# Side-chain changes in a minibinder against a bacterial phosphoglycolate phosphatase

The surface covered by the binder lay mainly near the C-terminus of a bacterial phosphoglycolate phosphatase, where a short strand and its adjoining loops ran between two helices. It offered nonpolar side chains, exposed backbone groups and several charged residues. All structures and effects on binding described here were inferred by computation, and none was observed experimentally.

Target sequence: MKHQAVIFDVDGTLLDSLEDLADSMDTVLRQNNFPVHSLDRYKYFVGNGMENLVRRALPEERRSDEALVAECFDRMREEYANRWNAKTRLYEGIPELLDALAGLNVRISVLSNKPHDFTRKVVGELLGRWRFDHVFGERMSVPRKPDPAAALEIAGLSGISPGRFLYLGDTATDMRTATAAGMFAVGALWGFRTADELLSAGAMALIRNPLELLPLL

Starting binder sequence: RRSSSSSDDDDDEIDAELAQRRLATGNRLIADAGSDLEEFIEPQIQLFALAHRIEEQGGDEALAKELNRRARELNRELRRRIRERERRR

Modelled complex:
């Protein structure tokens, strides 16, 4: 095998979480009498941190109001804490992929720009059948994706060279993270963004179904 | 991984024929400037998959490397076409 380990994004890659994120944010927007958004728009808000999702969901003229952003962020965290598993499910094929990786003794980890507490919670609750070496969300002491620091941290802790990692994600942010870390960037076409975006950001392979990751190992 | 039976020789011949067809598909896509970008996705998946199967079965390593290289070439050509389209906007 050319690769011994895999890093996974969560939202749009392992977990079909868009509706719960969108429903949470739309609730906050309605409470402030602001316009809500289609799910297609939320696909472009997710992936660069929850504060960024909040800021981008606000009306354009309000996005620089830091007090409003902070207030809406607190409300979003409260709302999402109560909704995160209402509709969120694993994507089809993910259980089979994770079972296959375990059977091949491939090391697996999670790296997400979702807040660290939520990342640990959703992975523990929905993906607890599988042993992940590391489960990292957004942490105050570590720059978030596309900065490669957290991906390189996972490689360092594993004792596995970055060049022996597959990085599976569904956004440009993931592809840039993988490329910057010297990992093999794999675009998940079942997630939030288009093949065009993933390729432009440096995807080295695209897959339509989770099990198509196995030939890349 | 390694095989020594006549059925393994038949599998190698079948894989070589399939590889030639998949490499030819890649060549056509690259040569046809009018190819839809979506048409590249399934061929690059199929090239990686065949390379993996050949490696897993202890088959022709040089052929597996060629298939992997072509799959990466398809993705590079896609990136080139996307950049060219963006420059023309």
């Amino acid at each position: 095998m050319k690769h011994q380990a895999v890093i996974f994004d969560v939202d749009g890659t392992l977990l079909d979480s868009l509706e719960d994120l969108a429903d949470s944010m739309d609730t906050v927007l309605r409470q402030n009498n602001f316009p809500v958004h289609s799910l297609d728009r939320y696909k472009y808000f997710v992936g660069n941190g929850m504060e960024n999702l909040v800021r981008r969901a606000l009306p354009e003229e309000r996005r620089s109001d830091e007090a409003l952003v902070a207030e809406c962020f607190d409300r979003m965290r409260e709302e999402y804490a109560n909704r995160w598993n209402a509709k969120t499910r694993l994507y089809e094929g993910i259980p089979e992929l994770l079972d296959a990786l375990a059977g091949l003794n491939v090391r697996i980890s999670v790296l997400s720009n979702k807040p660290h507490d939520f990342t640990r919670k959703v992975v523990g609750e929905l993906l607890g059948r599988w042993r992940f070496d590391h489960v990292f969300g957004e942490r105050m002491s570590v720059p978030r994706k596309p900065d490669p620091a957290a991906a390189l941290e996972i490689a360092g802790l594993s004792g596995i060279s970055p060049g022996r990692f597959l990085y599976l994600g569904d956004t440009a942010t993931d592809m840039r993270t993988a490329t910057a870390a010297g990992m093999f960037a794999v675009g998940a076409l079942w997630g939030f963004r288009t093949a065009d975006e993933l390729l432009s950001a440096g995807a080295m392979a695209l897959i339509r179904n989770p099990l198509e990751l196995l030939p890349l190992l | 991984r390694r095989s020594s039976s006549s059925s393994d020789d038949d599998d190698d011949e079948i894989d070589a024929e399939l590889a030639q067809r998949r490499l030819a598909t890649g060549n056509r896509l690259i040569a046809d400037a009018g190819s839809d970008l979506e048409e590249f996705i399934e061929p690059q998946i199929q090239l990686f998959a065949l390379a993996h199967r050949i490696e897993e079965q202890g088959g022709d390593e040089a052929l597996a490397k060629e298939l992997n290289r072509r799959a990466r070439e398809l993705n590079r050509e896609l990136r080139r076409r996307i950049r060219e389209r963006e420059r023309r906007r």

The 89-residue binder met this surface with its second and third helices. Each mutant was made from, and compared with, the best design so far, called the template.

## 1. Phe48 to Trp and Ile82 to Tyr

In binder helix 2, Phe48 rested against target Ala205 and Leu216, while Ile82 in helix 3 touched target Asp196, Leu199 and Ser200. With both enlarged, the mutant ranked far lower. It could not be placed reliably on the target, so its contacts were unknown. Either aromatic replacement may have been too bulky for its site.

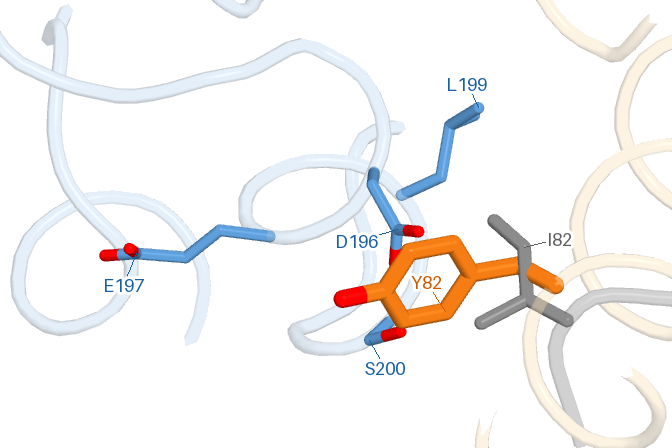
Binder Ile82 to Tyr, laid onto the template's pose near target Asp196, Leu199 and Ser200, with the old side chain gray, the new one orange and target residues blue. Throughout, dashed lines are the polar contacts of just the one model drawn; the discussion ignores those that don't recur across predictions.

## 2. Ala49 to Val and Asn75 to Tyr

Binder Ala49 only grazed target Pro215, whereas Asn75 in helix 3 lay against target Leu199 and Met204 and hydrogen-bonded to the latter's backbone. Computed binding went down sharply, and no dependable complex emerged. A tyrosine ring could hardly reproduce the bonding geometry of a short amide, although valine, a poorer helix former than alanine, may also have contributed.

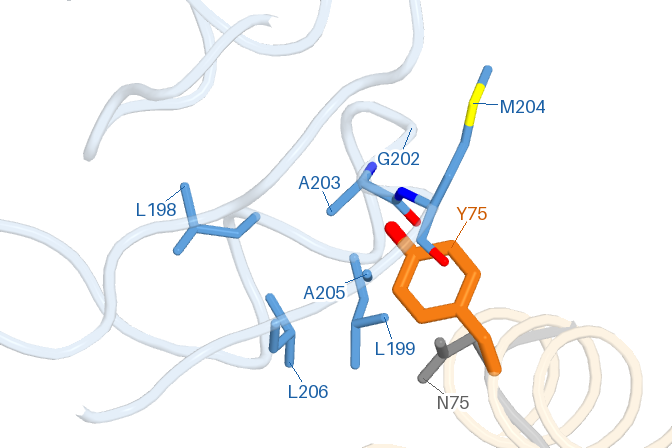
Binder Asn75 to Tyr, laid onto the template's pose beside target Leu199, Ala203 and Met204.

## 3. Phe48 to Trp and Arg79 to Gln

Binder Phe48 contacted target Ala205 and Leu216, and Arg79 in helix 3 leaned on target Leu199 while hydrogen-bonding to the Ala203 backbone. The mutant was predicted to bind far worse, with no well-defined position on the target. This second loss with tryptophan suggested crowding at position 48, but neither mutant tested it alone.

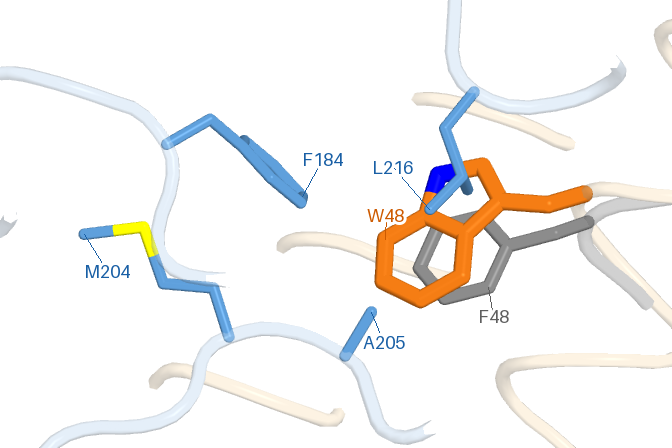
Binder Phe48 to Trp among target Phe184, Met204, Ala205 and Leu216.

## 4. Glu42 to Ser and His52 to Gln

In binder helix 2, Glu42 formed a salt bridge with target Arg208, and His52 sat against target Pro215. The mutant was expected to be a much weaker binder. Its contacts could not be assigned, but serine removed a complementary charge and glutamine removed a ring suited to packing against proline. Either loss could have mattered.

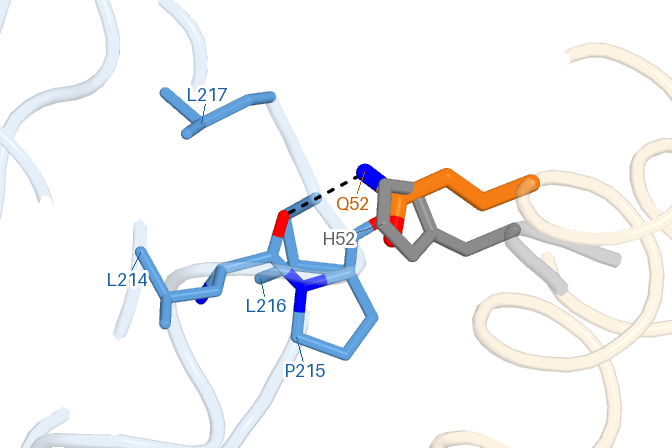
Binder His52 to Gln near target Leu214, Pro215 and Leu216.

## 5. Glu42 to Asp and His52 to Tyr

The same binder residues, facing target Arg208 and Pro215, were changed to a shorter acid and a larger ring, respectively. This mutant ranked higher and became the template.

Asp42 kept the salt bridge, and Tyr52 reached target Leu214 as well as Pro215. The hydrogen bond from binder Gln44 moved from the backbone of target Leu206 to that of Met204, and Gln44 replaced binder Phe48 against target Ala205. Binder Asn75 gained a bond to the backbone of target Ala203. Broader nonpolar contact with the charge pair intact was a plausible explanation, though the two mutations were not separated.

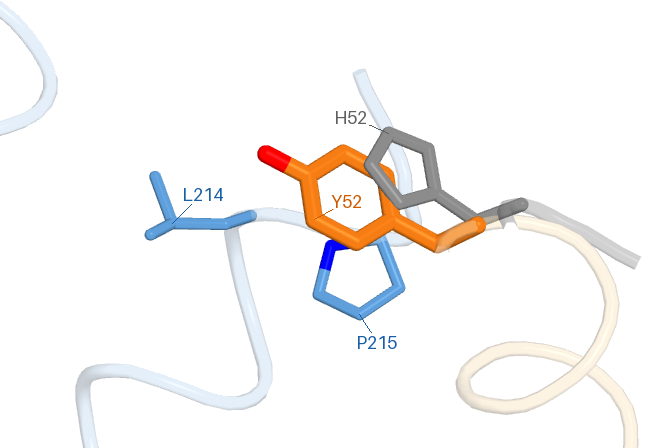
Binder His52 to Tyr beside target Leu214 and Pro215.

## 6. Leu37 to Ile and Ile41 to Val

Earlier in binder helix 2, Leu37 had no consistent partner, while Ile41 touched target Leu189 and Leu206. The mutant was predicted to bind much more weakly. Ile37 brushed target Leu199, and Val41 retained Leu206 but lost Leu189. These small differences did not readily explain so large a drop, and the new branching next to the backbone at position 37 may have disturbed the helix.

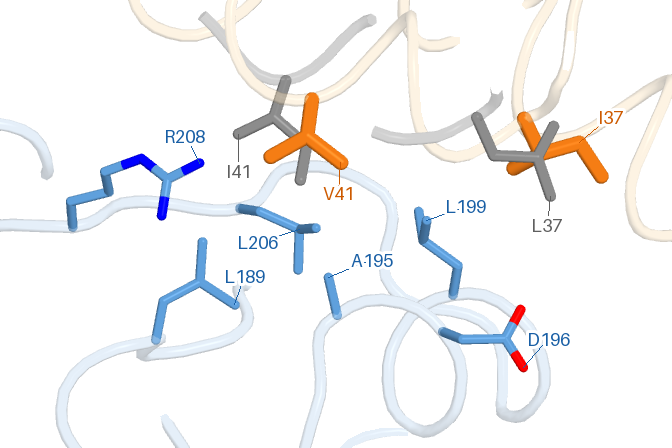
Binder Ile41 to Val and Leu37 to Ile, with target Leu189, Leu199, Leu206 and Arg208.

## 7. Phe48 to Val and Arg72 to Tyr

Binder Phe48 now rested on target Leu216, and Arg72 in helix 3 lay near the like charge of target Lys2. Replacing both sent computed binding far down and left the binding mode uncertain. Valine may have been too short to fill the phenylalanine site, or tyrosine may have fitted poorly despite removing the repulsion.

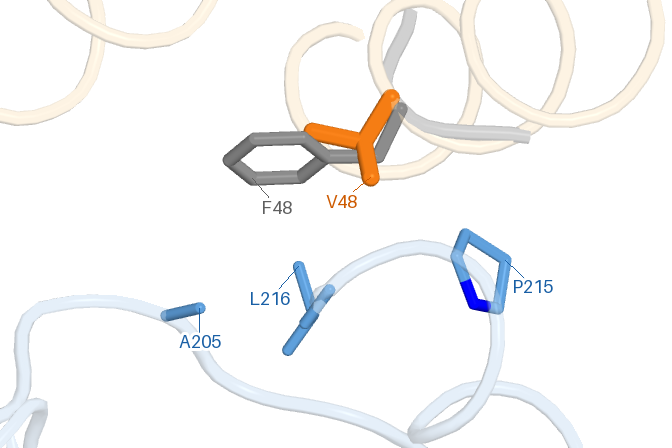
Binder Phe48 to Val, laid onto the template's pose near target Ala205, Pro215 and Leu216.

## 8. Glu38 to Asp and Gln44 to Asn

Two side chains of binder helix 2 were shortened: Glu38, which made no stable target contact, and Gln44, which touched target Ala205 and bonded to the Met204 backbone. The mutant ranked far below the template and gave no trustworthy complex. Asparagine preserved the amide but perhaps could not carry it as far as the target backbone. Both replacements also tend to weaken helices.

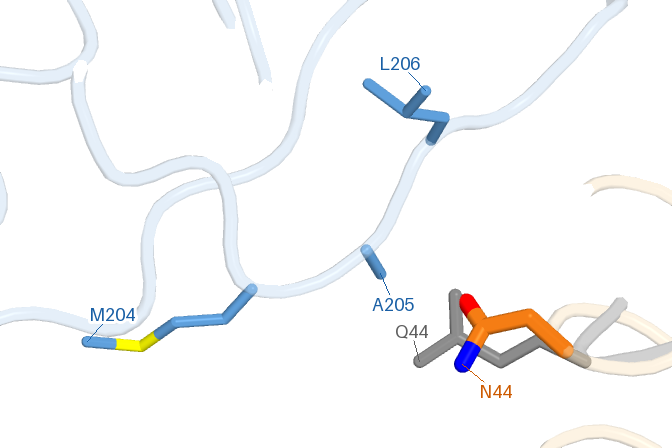
Binder Gln44 to Asn alongside target Met204, Ala205 and Leu206.

## 9. Gln46 to Ala and Leu78 to Met

Binder Gln46 in helix 2 lacked a regular target contact, and Leu78 in helix 3 lay against target Leu199. The mutant was predicted to bind more tightly, and both mutations were carried forward.

Ala46 also lacked a partner, and Met78 remained on Leu199. Elsewhere, binder Gln44 returned its hydrogen bond to the backbone of target Leu206, while binder Ile45 and Phe48 picked up target Ile207 and Ala205, respectively. Helix-favoring alanine, flexible methionine or both may have let helix 2 settle against the strand.

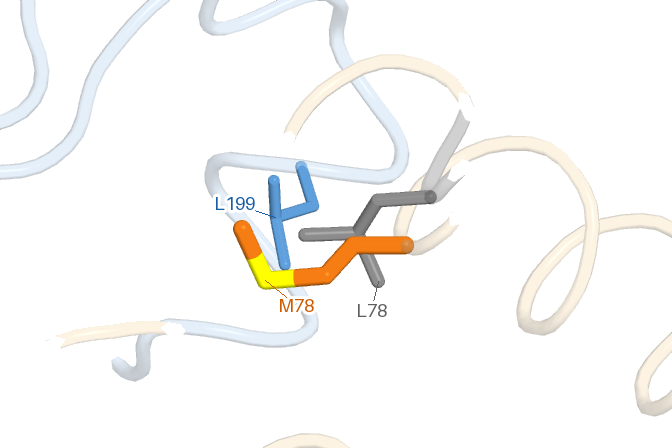
Binder Leu78 to Met next to target Leu199.

## 10. Asp42 to Gly and Phe48 to Gln

Binder Asp42 paired with target Arg208, and Phe48 covered target Ala205 and Leu216. A much weaker binder was expected from this mutant, whose placement remained unresolved. Glycine removed the charge and probably loosened the helix, while glutamine brought a polar group to a nonpolar patch. Either could have accounted for the decline.

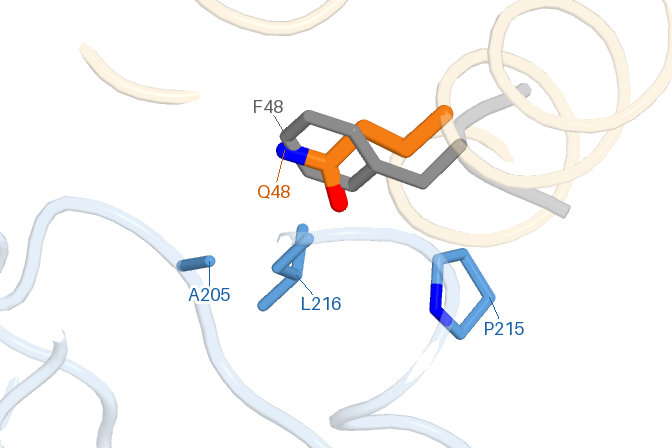
Binder Phe48 to Gln with target Ala205, Pro215 and Leu216.

## 11. Gln44 to Met and Ala49 to Ser

Binder Gln44 touched target Ala205 and bonded to the Leu206 backbone, while Ala49 made marginal contact with target Pro215. The mutant was predicted to bind far worse, and no reliable arrangement was found. Methionine resembles glutamine in length but cannot make the same hydrogen bond, which suggested a role for the amide without excluding harm from serine.

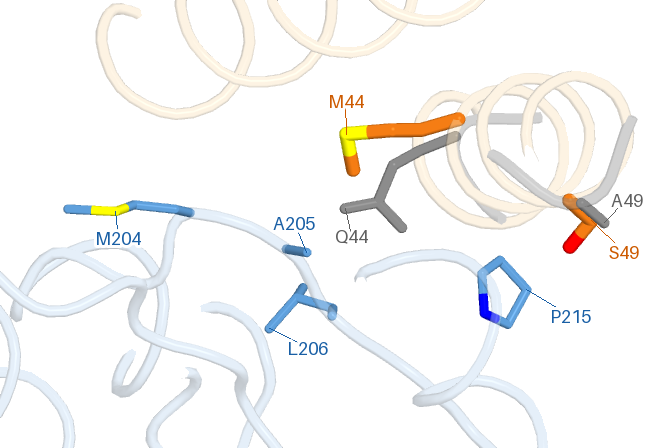
Binder Gln44 to Met and Ala49 to Ser, laid onto the template's pose by target Ala205, Leu206 and Pro215.

## 12. Asp42 to Asn and Ala49 to His

Binder Asp42 held the salt bridge to target Arg208, and Ala49 skimmed target Pro215. Computed binding went down steeply when both were replaced.

Asn42 made only a hydrogen bond to Arg208, and His49 still scarcely reached Pro215. Binder Gln44 shifted its bond back to target Met204, and binder Ile45 and Phe48 lost target Ile207 and Ala205. The result was consistent with a need for negative charge at position 42, although the bulk of histidine could also have displaced the helix.

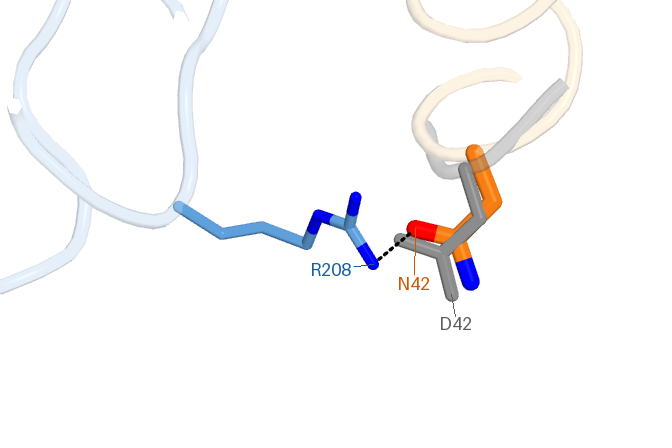
Binder Asp42 to Asn opposite target Arg208.

## 13. Pro43 to Ile and Ile82 to Val

Binder Pro43 lay within helix 2 without a lasting target contact, and Ile82 touched target Asp196, Leu199 and Ser200. The mutant was expected to be a stronger binder and took over as the template.

Ile43 gained no partner, and Val82 kept the same neighbors. However, the backbone of binder Glu38 now hydrogen-bonded to target Arg208, which binder Ile45 also contacted. Because proline interrupts helical hydrogen bonding, its removal may have improved the fit of this stretch, though valine could have shared the credit.

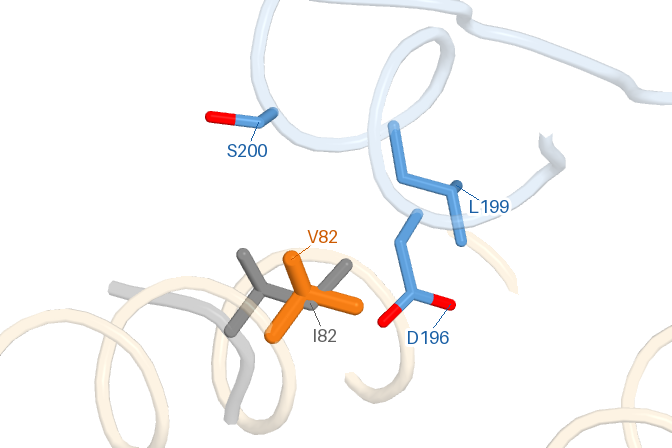
Binder Ile82 to Val among target Asp196, Leu199 and Ser200.

## 14. Arg21 to Glu and Arg72 to Leu

Binder Arg21 in helix 1 had no persistent target contact, and Arg72 remained close to target Lys2. The mutant ranked about level with the template, which was retained. Glu21 stayed out of the interface, while Leu72 met target Phe184. Exchanging a like-charge pair for nonpolar packing looked favorable, so the contacts did not explain the absence of a gain.

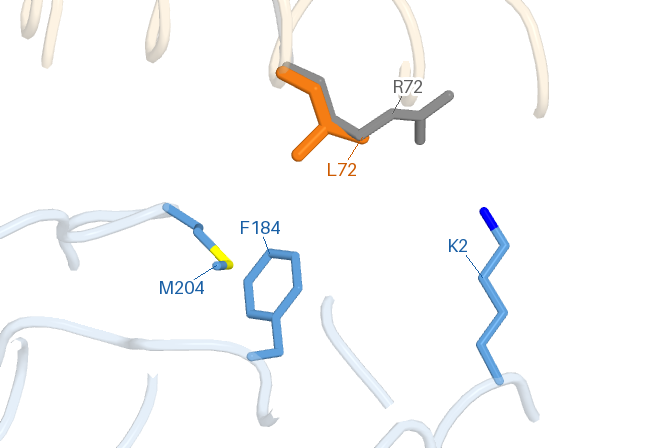
Binder Arg72 to Leu near target Lys2, Phe184 and Met204.

## 15. Phe48 to Ile and Arg79 to Lys

Binder Phe48 lay on target Ala205 and Leu216, and Arg79 engaged target Leu199 and the Ala203 backbone. Computed binding was essentially unchanged, and neither mutation was kept. Ile48 touched target Pro215 and Leu216, while Lys79 preserved the arginine's contacts and added target Gly202. A sizeable aliphatic group and another long cation appeared to be adequate substitutes, at least together.

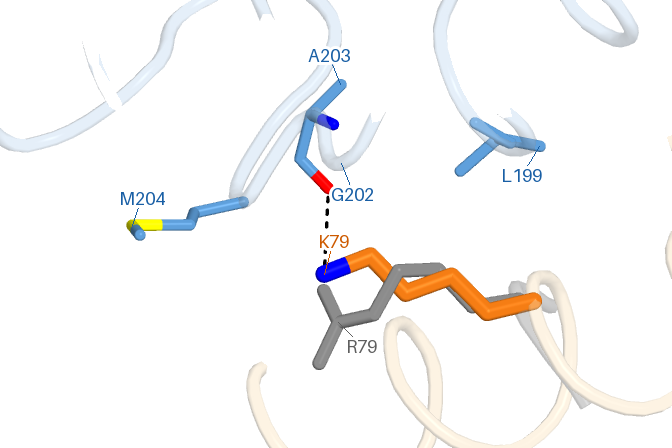
Binder Arg79 to Lys beside target Leu199, Gly202 and Ala203.

## 16. Ile41 to Val and Tyr52 to Phe

Binder Ile41 contacted target Leu189, Leu206 and Arg208, and Tyr52 covered target Leu214 and Pro215. The mutant was predicted to bind about as well as the template, which stayed in place.

Val41 lost only Leu189, and Phe52 kept the tyrosine's partners, suggesting that the hydroxyl was dispensable. Tolerance of valine here cast suspicion on Leu37 to Ile in mutant 6, although the templates differed.

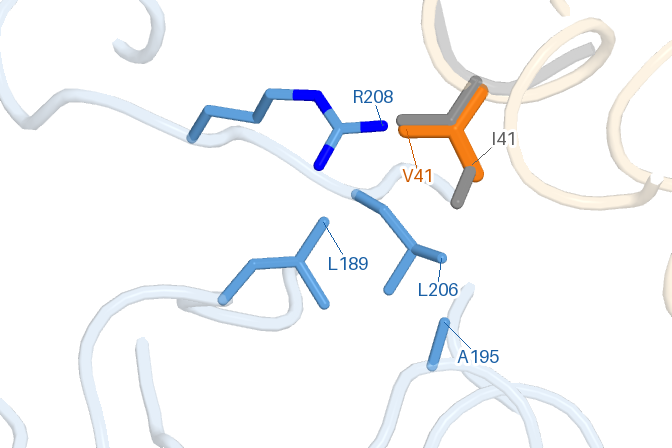
Binder Ile41 to Val with target Leu189, Leu206 and Arg208.

## The final design and the preferences of the target

Mutant 13 was the best design overall. It ranked far higher than the start and had a confidently predicted interface. It carried Glu42 to Asp, Pro43 to Ile, Gln46 to Ala, His52 to Tyr, Leu78 to Met and Ile82 to Val.

Final binder sequence: RRSSSSSDDDDDEIDAELAQRRLATGNRLIADAGSDLEEFIDIQIALFALAYRIEEQGGDEALAKELNRRARELNREMRRRVRERERRR

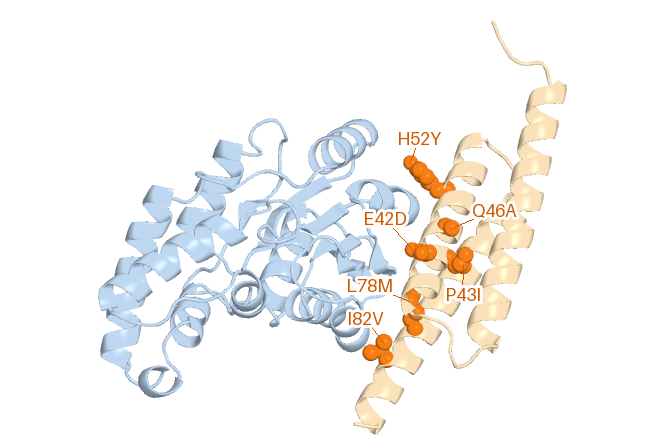
The final complex, with the target pale blue, the binder pale orange and side chains that differ from the start shown as orange spheres.

Because mutations came in pairs, preferences at single positions remained inferences. On binder helix 2, the predictions favored an acid at 42 facing target Arg208, glutamine at 44 to reach the strand backbone, and an aromatic ring at 52 over target Leu214 and Pro215. Nonpolar binder residues at 41, 45 and 48 supplied the surrounding packing, with phenylalanine or isoleucine accepted at 48. Behind this face, isoleucine at 43 and alanine at 46 accompanied predicted gains, perhaps by supporting the helix.

On binder helix 3, the favored designs had asparagine at 75 and arginine or lysine at 79, bonding to the target loop around Ala203. Binder Met78 and Val82 covered target Leu199, and binder Arg85, which was never varied, paired with target Asp196.

The predictions argued against a binder with an uncharged residue at 42, a shortened or missing amide at 44, or tryptophan, valine or glutamine at 48. More tentatively, they disfavored isoleucine at 37, aspartate at 38, enlargement of Ala49, loss of the ring at 52, and tyrosine at 75 or 82.